# Side-chain requirements of a helical minibinder against an ASCH domain-containing protein

The site considered here, on an ASCH domain-containing protein from Pseudomonadota, poses a problem of mixed chemistry. Its helical portion places positively charged arginines close to a phenylalanine and a leucine, while the adjoining loop offers backbone groups, a glutamate and further nonpolar side chains. A binder has to cover this surface while accommodating polar groups that would otherwise face water.

Target sequence: MNKRSILTSPLPTKALSIRQPWAWLIVQGFKDIENRTWSTKHRGPTLIHASKGITRQEYEDVADFVRNLNRADFLTGNEAAPIVLPALEELQRGGIVGVATITDCVPSWAARVSQWHMEGQFGFQITDAKALPFVPCKGALGFFDVPADVLAALREHA

Starting minibinder, 65 residues: QSLSYYRKRFREILTDMEDNAKTPKQRALYRRALNLVLDFLEDGKEMEPEEVLEEMEEAYEEFRQ

This is the structural model for those sequences.
Amino acid sequence: MNKRSILTSPLPTKALSIRQPWAWLIVQGFKDIENRTWSTKHRGPTLIHASKGITRQEYEDVADFVRNLNRADFLTGNEAAPIVLPALEELQRGGIVGVATITDCVPSWAARVSQWHMEGQFGFQITDAKALPFVPCKGALGFFDVPADVLAALREHA
Amino acid sequence: QSLSYYRKRFREILTDMEDNAKTPKQRALYRRALNLVLDFLEDGKEMEPEEVLEEMEEAYEEFRQ
Repeated sequence: MNKRSILTSPLPTKALSIRQPWAWLIVQGFKDIENRTWSTKHRGPTLIHASKGITRQEYEDVADFVRNLNRADFLTGNEAAPIVLPALEELQRGGIVGVATITDCVPSWAARVSQWHMEGQFGFQITDAKALPFVPCKGALGFFDVPADVLAALREHA
Repeated sequence: QSLSYYRKRFREILTDMEDNAKTPKQRALYRRALNLVLDFLEDGKEMEPEEVLEEMEEAYEEFRQ
């Protein structure tokens, strides 16, 4: 017999560090592109790590961007609820916040296929995003391996 | 009146103001009306939609002068 339910679903072991509130927008399923100046061949389920650093100005810039998306959606007749960011102090940082699947890497010169893809950057396409209970974890550059004790903690919350 | 009625009225007013703003004053009136709608949509309706429309129509009347 298997152990209790914490072992019924394998988690990915690779993570990508993303600054808030962008990480929140991904794990909630709003943001379908992660922008980078570098390309990748990495594909599949990936843990989303929320970086520790943020400034009030960075938060306000993203809030303004989201507010403009809400404006555009409303004016074009979109009946969906607006995107409402949590307050800066509610955003969790310095740990794993969710999981998502990277399905493609859009070239930096390709025509934009998403309002989330920034001109001139590679876009990592994201599907199947899901928030997870927060687990503290140090970040690293690029795709990095998550320590075994962090993975064990994530499985306990699943 | 239904929420759908108010949303349609909000959109009609904002679209007209956005398309026709020529002066800094008109752009300011548009921004004011836009913020009323976005605050209503985003903040969980601290104001009733009819109150939002009344304030928008006040700005819109001034816009057309």

All structures and binding effects described here are inferred by computation, not observed in experiments.

In the starting model, binder helix 1 lies against the target's Phe74, Leu75 and the following loop, and also reaches its Arg71. Helix 2 meets the target's Arg67, Asn70, Arg71, Phe74, Pro82 and Val84. Each change is made to the best binder so far, called the template, and judged against it.

## 1. Asn35→Asp

When it comes to Asn35→Asp, predicted binding stays about where it was. On helix 2, Asn35 hydrogen-bonds to the target's Arg67, and aspartate turns this into a salt bridge. The added attraction may be offset by the cost of taking water away from a charged group. The starting design remains the template.

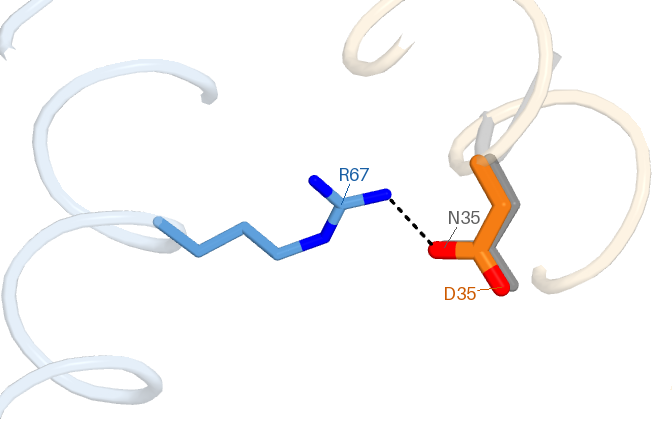
Asn35→Asp beside target Arg67, with the old side chain in gray, the new one in orange and the target residue in blue. Dashes in these pictures mark polar contacts in a single prediction; the text follows the consensus of the predictions, so the two can differ.

## 2. Leu38→Phe

Set against the template, Leu38→Phe is predicted to underperform by a wide margin. Leu38, on helix 2, rests against the target's Arg67, Asn70 and Arg71, whereas phenylalanine exchanges Arg67 for Phe74. Despite some new packing elsewhere, binder Asp39 loses its salt bridge to target Arg67, and binder Glu42 its hydrogen bond to target Asn70. The larger ring probably disturbs this polar network.

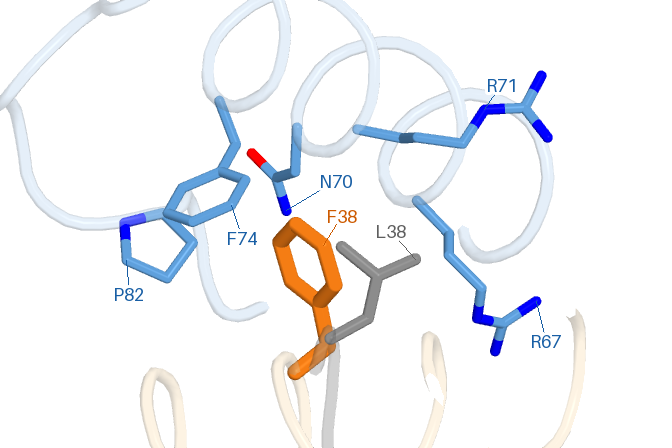
Leu38→Phe among target Arg67, Asn70, Arg71, Phe74 and Pro82.

## 3. Glu42→Leu

According to the structural model, Glu42→Leu greatly decreases binding. From the end of helix 2, glutamate forms a salt bridge with the target's Arg67, hydrogen-bonds to its Asn70 and lies against its Pro82 and Val84. With leucine, the binder cannot be placed reliably, which suggests that nonpolar packing is no substitute for the carboxylate.

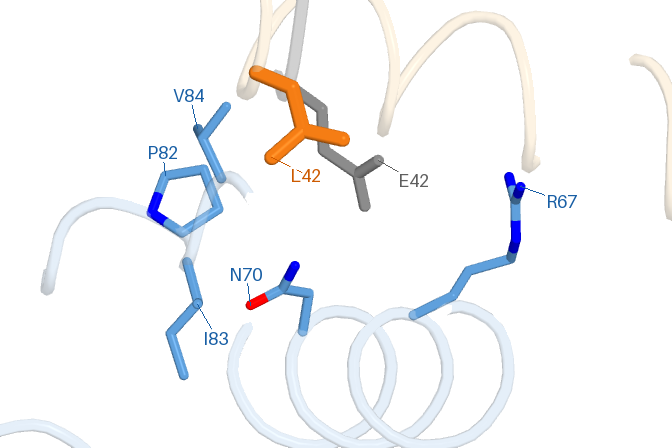
Glu42→Leu with target Arg67, Asn70, Pro82, Ile83 and Val84.

## 4. Glu18→Asp

With Glu18→Asp, predicted binding gets worse. Glu18 extends from helix 1 to form a salt bridge with the target's Arg71, but aspartate keeps no consistent contact. Since the charge is the same, the likely cause is a side chain one methylene too short.

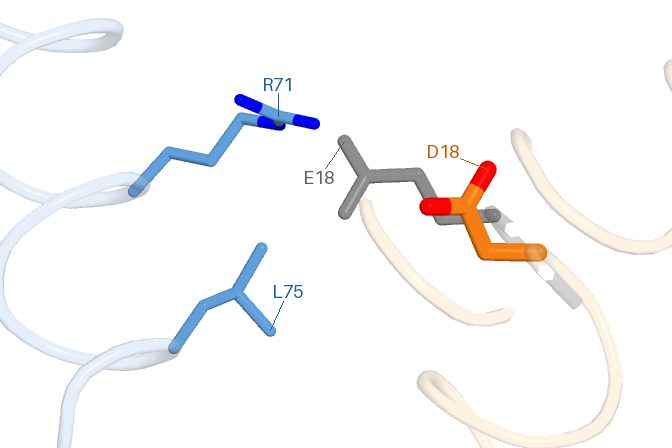
Glu18→Asp with target Arg71 and Leu75.

## 5. Leu14→Met

In predicted standing, Leu14→Met falls far below the template. Leu14, on helix 1, nestles against the target's Phe74 and Leu75, while methionine only grazes Leu75. Both side chains are nonpolar, so the branched shape of leucine appears to matter more than hydrophobicity alone.

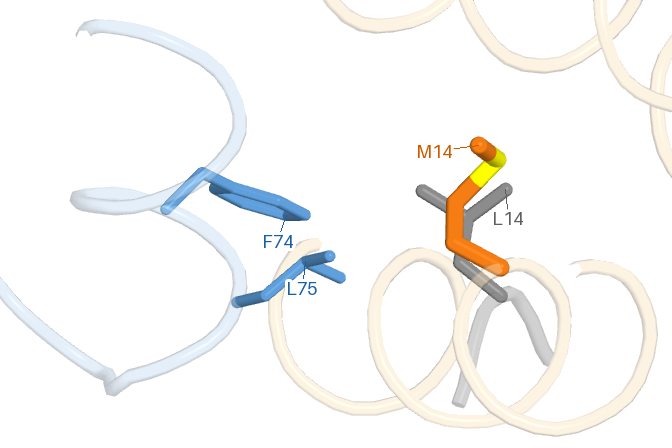
Leu14→Met with target Phe74 and Leu75.

## 6. Glu18→Lys

The model indicates that Glu18→Lys sharply decreases binding. A positive charge replaces the salt-bridge partner of the target's Arg71, and no dependable bound arrangement emerges. Whereas aspartate merely loses the attraction, lysine probably adds repulsion, consistent with its heavier penalty.

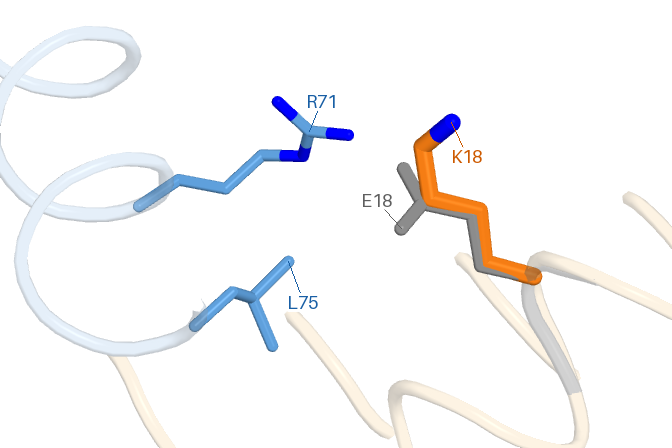
Glu18→Lys, laid onto the template's pose, with target Arg71 and Leu75.

## 7. Arg11→Trp

For Arg11→Trp, predicted binding gets much worse. Arg11, on helix 1, lies along the target's Phe74, Leu75 and Gly77 and hydrogen-bonds to the Phe74 backbone. Tryptophan leaves the binder's position uncertain. Its rigid ring presumably cannot reproduce arginine's pairing of a flexible stem with a polar tip.

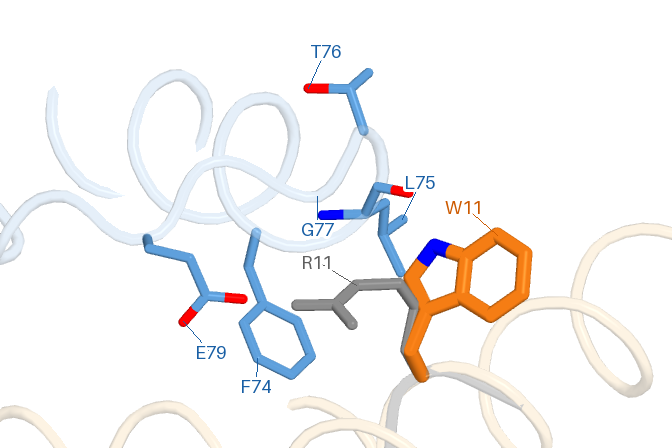
Arg11→Trp, laid onto the template's pose, with target Phe74, Leu75, Thr76, Gly77 and Glu79.

## 8. Leu14→Trp

Compared with the template, Leu14→Trp is expected to perform far worse. Where leucine fits against the target's Phe74 and Leu75, tryptophan yields no trustworthy complex. The indole may be too bulky to let helix 1 settle on this patch.

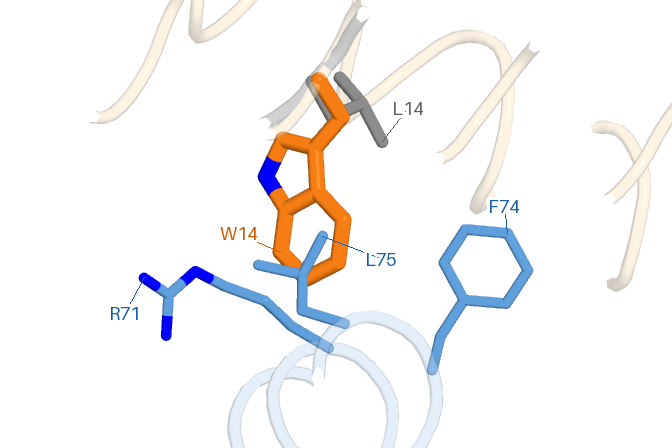
Leu14→Trp, laid onto the template's pose, with target Arg71, Phe74 and Leu75.

## 9. Arg11→Ile

As modelled, Arg11→Ile strongly decreases binding. Isoleucine's side chain cannot supply arginine's hydrogen bond to the backbone of target Phe74, and the binder finds no well-defined placement. Together with the tryptophan result, this suggests that the position needs both reach and a well-placed hydrogen-bond donor.

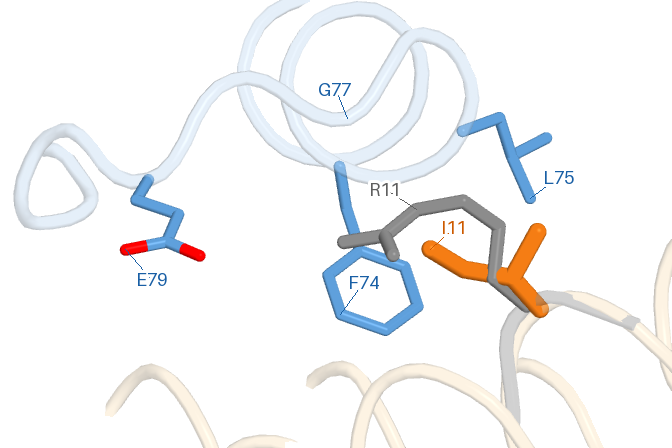
Arg11→Ile with target Phe74, Leu75, Gly77 and Glu79.

## 10. Asp43→Gly

When it comes to Asp43→Gly, predicted binding gets better. The position lies in the binder loop after helix 2, where neither residue steadily engages the target, so contacts do not explain the gain. Glycine adopts backbone angles unfavorable for other residues and might ease the turn out of the helix. This design becomes the template.

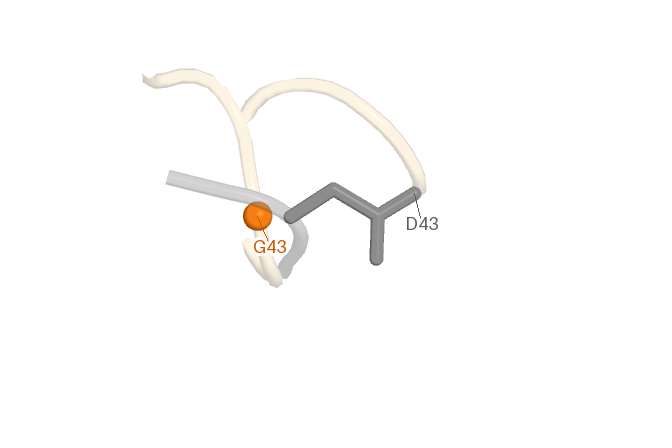
Asp43→Gly, with no target residue close enough to be drawn.

## 11. Asn20→Arg

Against the new template, Asn20→Arg is predicted to be roughly a match. Although the position belongs to helix 1, neither side chain has a lasting contact with the target, so the added charge apparently finds no partner there. The change is not kept.

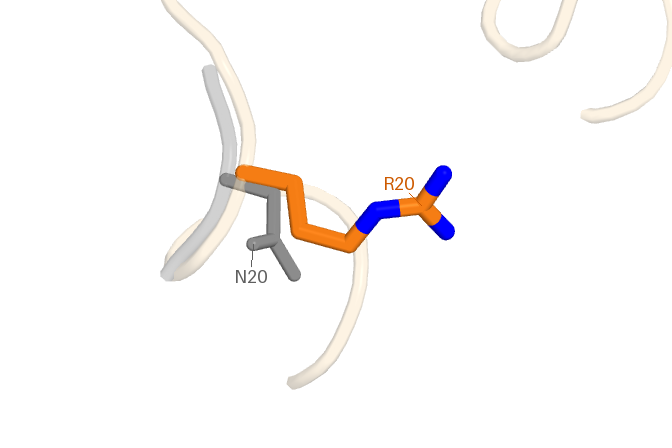
Asn20→Arg, with no target residue near enough to appear.

## 12. Asp39→Lys

According to the model, Asp39→Lys greatly decreases binding. Asp39, on helix 2, forms a salt bridge with the target's Arg67, while lysine holds no stable contact. Binder Glu42 also loses its polar links to target Arg67 and Asn70, and binder Leu38 its packing against target Arg71. Reversing the charge seems to unsettle this whole stretch of the interface.

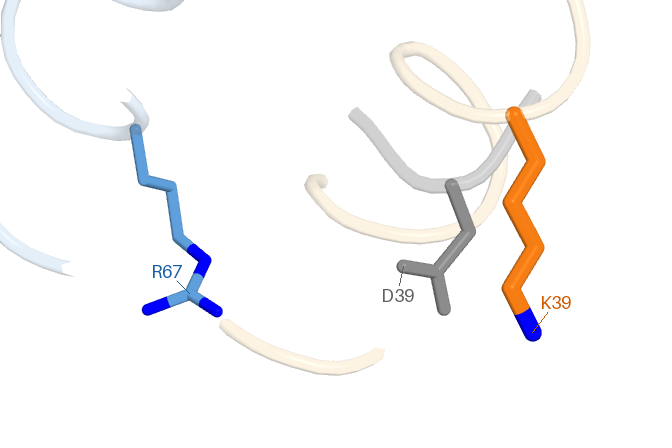
Asp39→Lys beside target Arg67.

## 13. Glu61→Ala

With Glu61→Ala, predicted binding stays essentially where it was. The residue sits on helix 3, and neither glutamate nor alanine makes a persistent target contact, which plausibly accounts for the indifference. The template keeps glutamate.

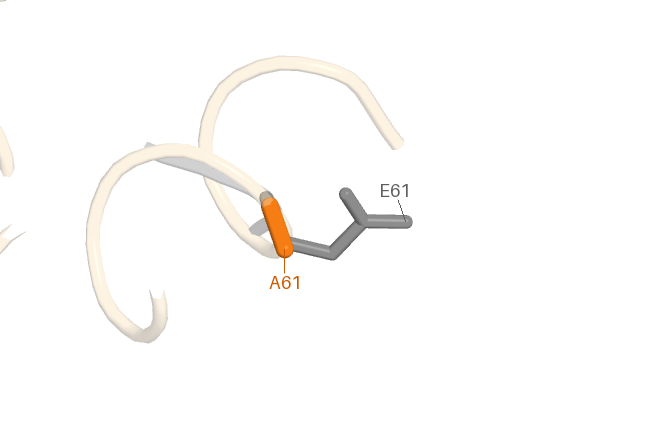
Glu61→Ala, with no target residue within drawing distance.

## 14. Leu14→Trp

Made on the template that now carries Gly43, Leu14→Trp falls far short in predicted binding. Leucine's packing against the target's Phe74 and Leu75 again gives way to an uncertain complex. The altered loop does not appear to make room for a large ring on helix 1.

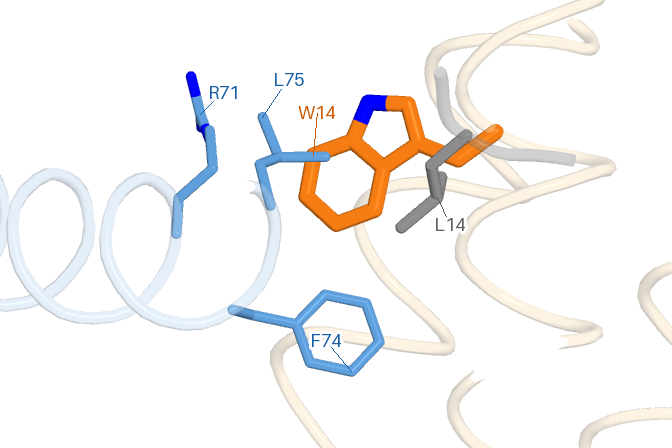
Leu14→Trp with target Arg71, Phe74 and Leu75.

## 15. Tyr30→Leu

The model indicates that Tyr30→Leu severely decreases binding. Tyr30, on helix 2, hydrogen-bonds to the target's Arg71, and the leucine design has no reliable binding mode. Leucine lacks both the length and the hydroxyl of tyrosine, which may help hold that arginine in place for binder Glu18.

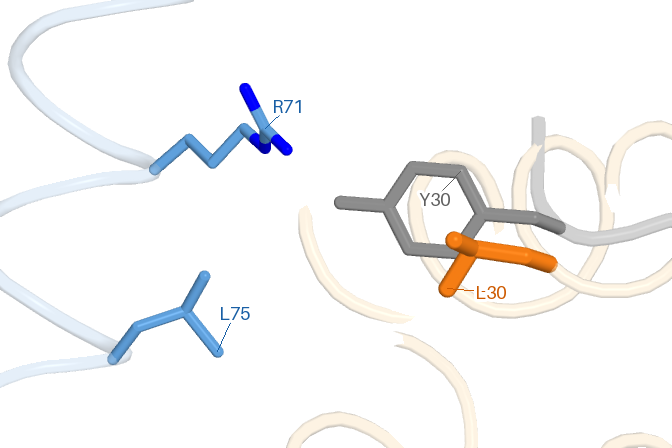
Tyr30→Leu with target Arg71 and Leu75.

## 16. Leu14→Ala

For Leu14→Ala, predicted binding gets much worse. Alanine still touches the target's Phe74 but no longer reaches its Leu75. Binder Leu34 gains contact with target Phe74, yet binder Arg7 loses its packing there and binder Arg11 its backbone hydrogen bond. With smaller, larger and more flexible replacements all disfavored, leucine seems to provide a close fit that also supports its neighbors.

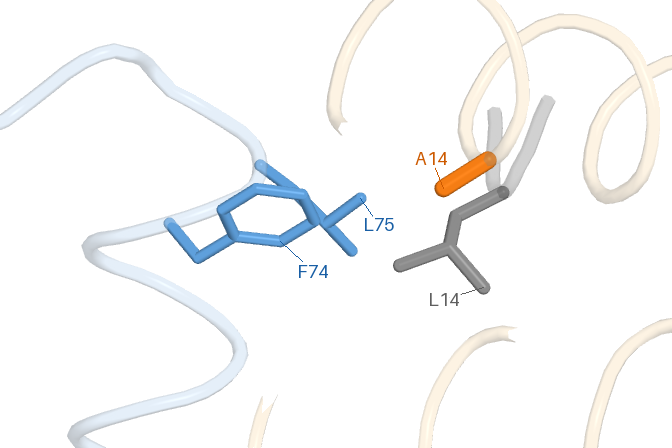
Leu14→Ala with target Phe74 and Leu75.

## 17. Glu42→Ala

Relative to the template, Glu42→Ala is computed to underperform badly. Alanine gives up the polar bonds to the target's Arg67 and Asn70 and only brushes its Pro82 and Val84. Binder Leu41 picks up target Pro82, while binder Leu38 loses target Arg71. As with leucine at this position, the missing carboxylate is the probable cause.

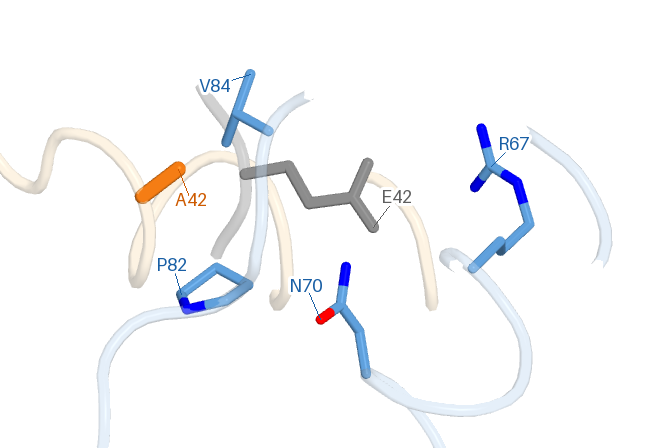
Glu42→Ala with target Arg67, Asn70, Pro82 and Val84.

## 18. Thr15→Leu

According to the structural model, Thr15→Leu increases binding. On helix 1, threonine scarcely reaches the target's Leu75, whereas leucine packs against it. The longer nonpolar side chain probably extends the hydrophobic patch around binder Leu14 without displacing existing contacts. This design becomes the template.

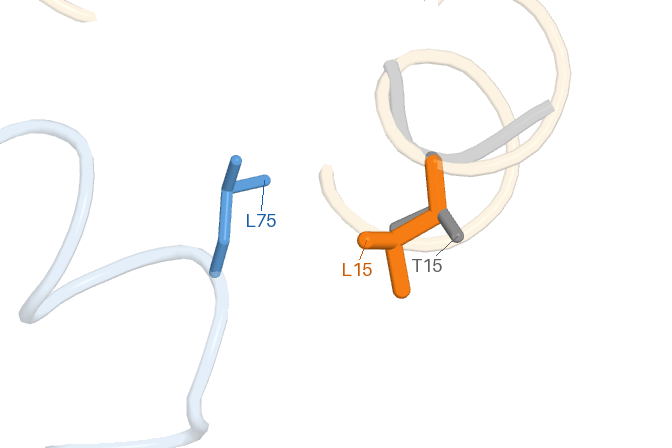
Thr15→Leu beside target Leu75.

## 19. Arg7→Leu

With Arg7→Leu, predicted binding gets far worse. Arg7, on helix 1, leans on the target's Phe74, hydrogen-bonds to the backbone of its Asn78 and forms a salt bridge with its Glu79. The leucine design cannot be positioned with confidence, probably because it loses this polar hold on the target loop. The template is unchanged.

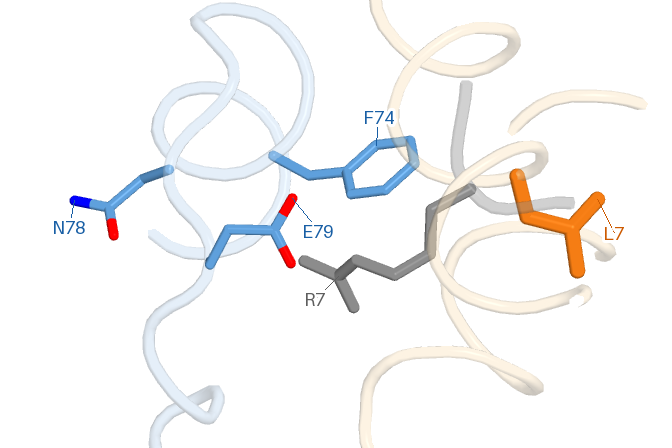
Arg7→Leu, laid onto the template's pose, with target Phe74, Asn78 and Glu79.

## The final design and what the target favors

The best design is Thr15→Leu/Asp43→Gly. It is predicted to bind better than the starting design, and its interface is modelled with confidence.

Final sequence: QSLSYYRKRFREILLDMEDNAKTPKQRALYRRALNLVLDFLEGGKEMEPEEVLEEMEEAYEEFRQ

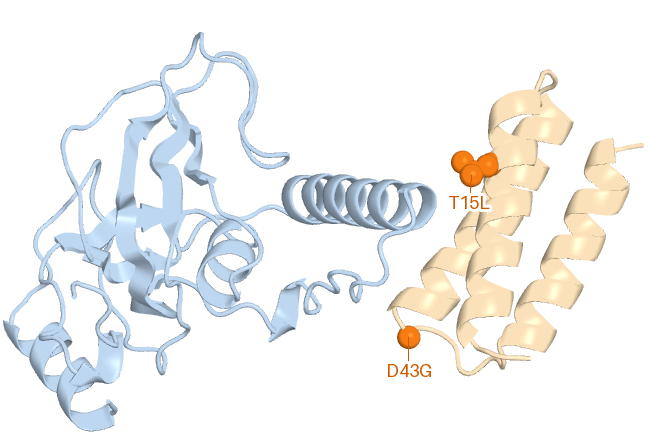
The final complex, with the target in pale blue, the binder in pale orange and the changes Thr15→Leu/Asp43→Gly as orange spheres.

Around the target's Phe74 and Leu75, the predictions favor closely fitted nonpolar side chains, with leucine at binder positions 14 and 15. Binder Phe10, Val37 and Leu41 complete the cover of target Phe74, although no design tests them. Arginine is favored at binder positions 7 and 11, where it combines packing with hydrogen bonds to the target backbone, and at position 7 also pairs with target Glu79.

Opposite the target's arginines, the predictions favor acidic and hydrogen-bonding groups of sufficient reach: binder Glu18 and Tyr30 for target Arg71, and binder Asp39 and Glu42 for target Arg67, with binder Leu38 packed against both arginines. Binder position 35 accepts asparagine or aspartate. Away from the contacts, glycine is preferred to aspartate at position 43, while the changes at 20 and 61 matter little.

The predictions disfavor lysine facing the target's arginines, a shorter acid at binder position 18, hydrophobic replacements for the polar contacts at 7, 11, 30 and 42, and changes in the size or shape of the leucines at 14 and 38. Added nonpolar surface is favored where it fills out a marginal contact and leaves the polar network intact.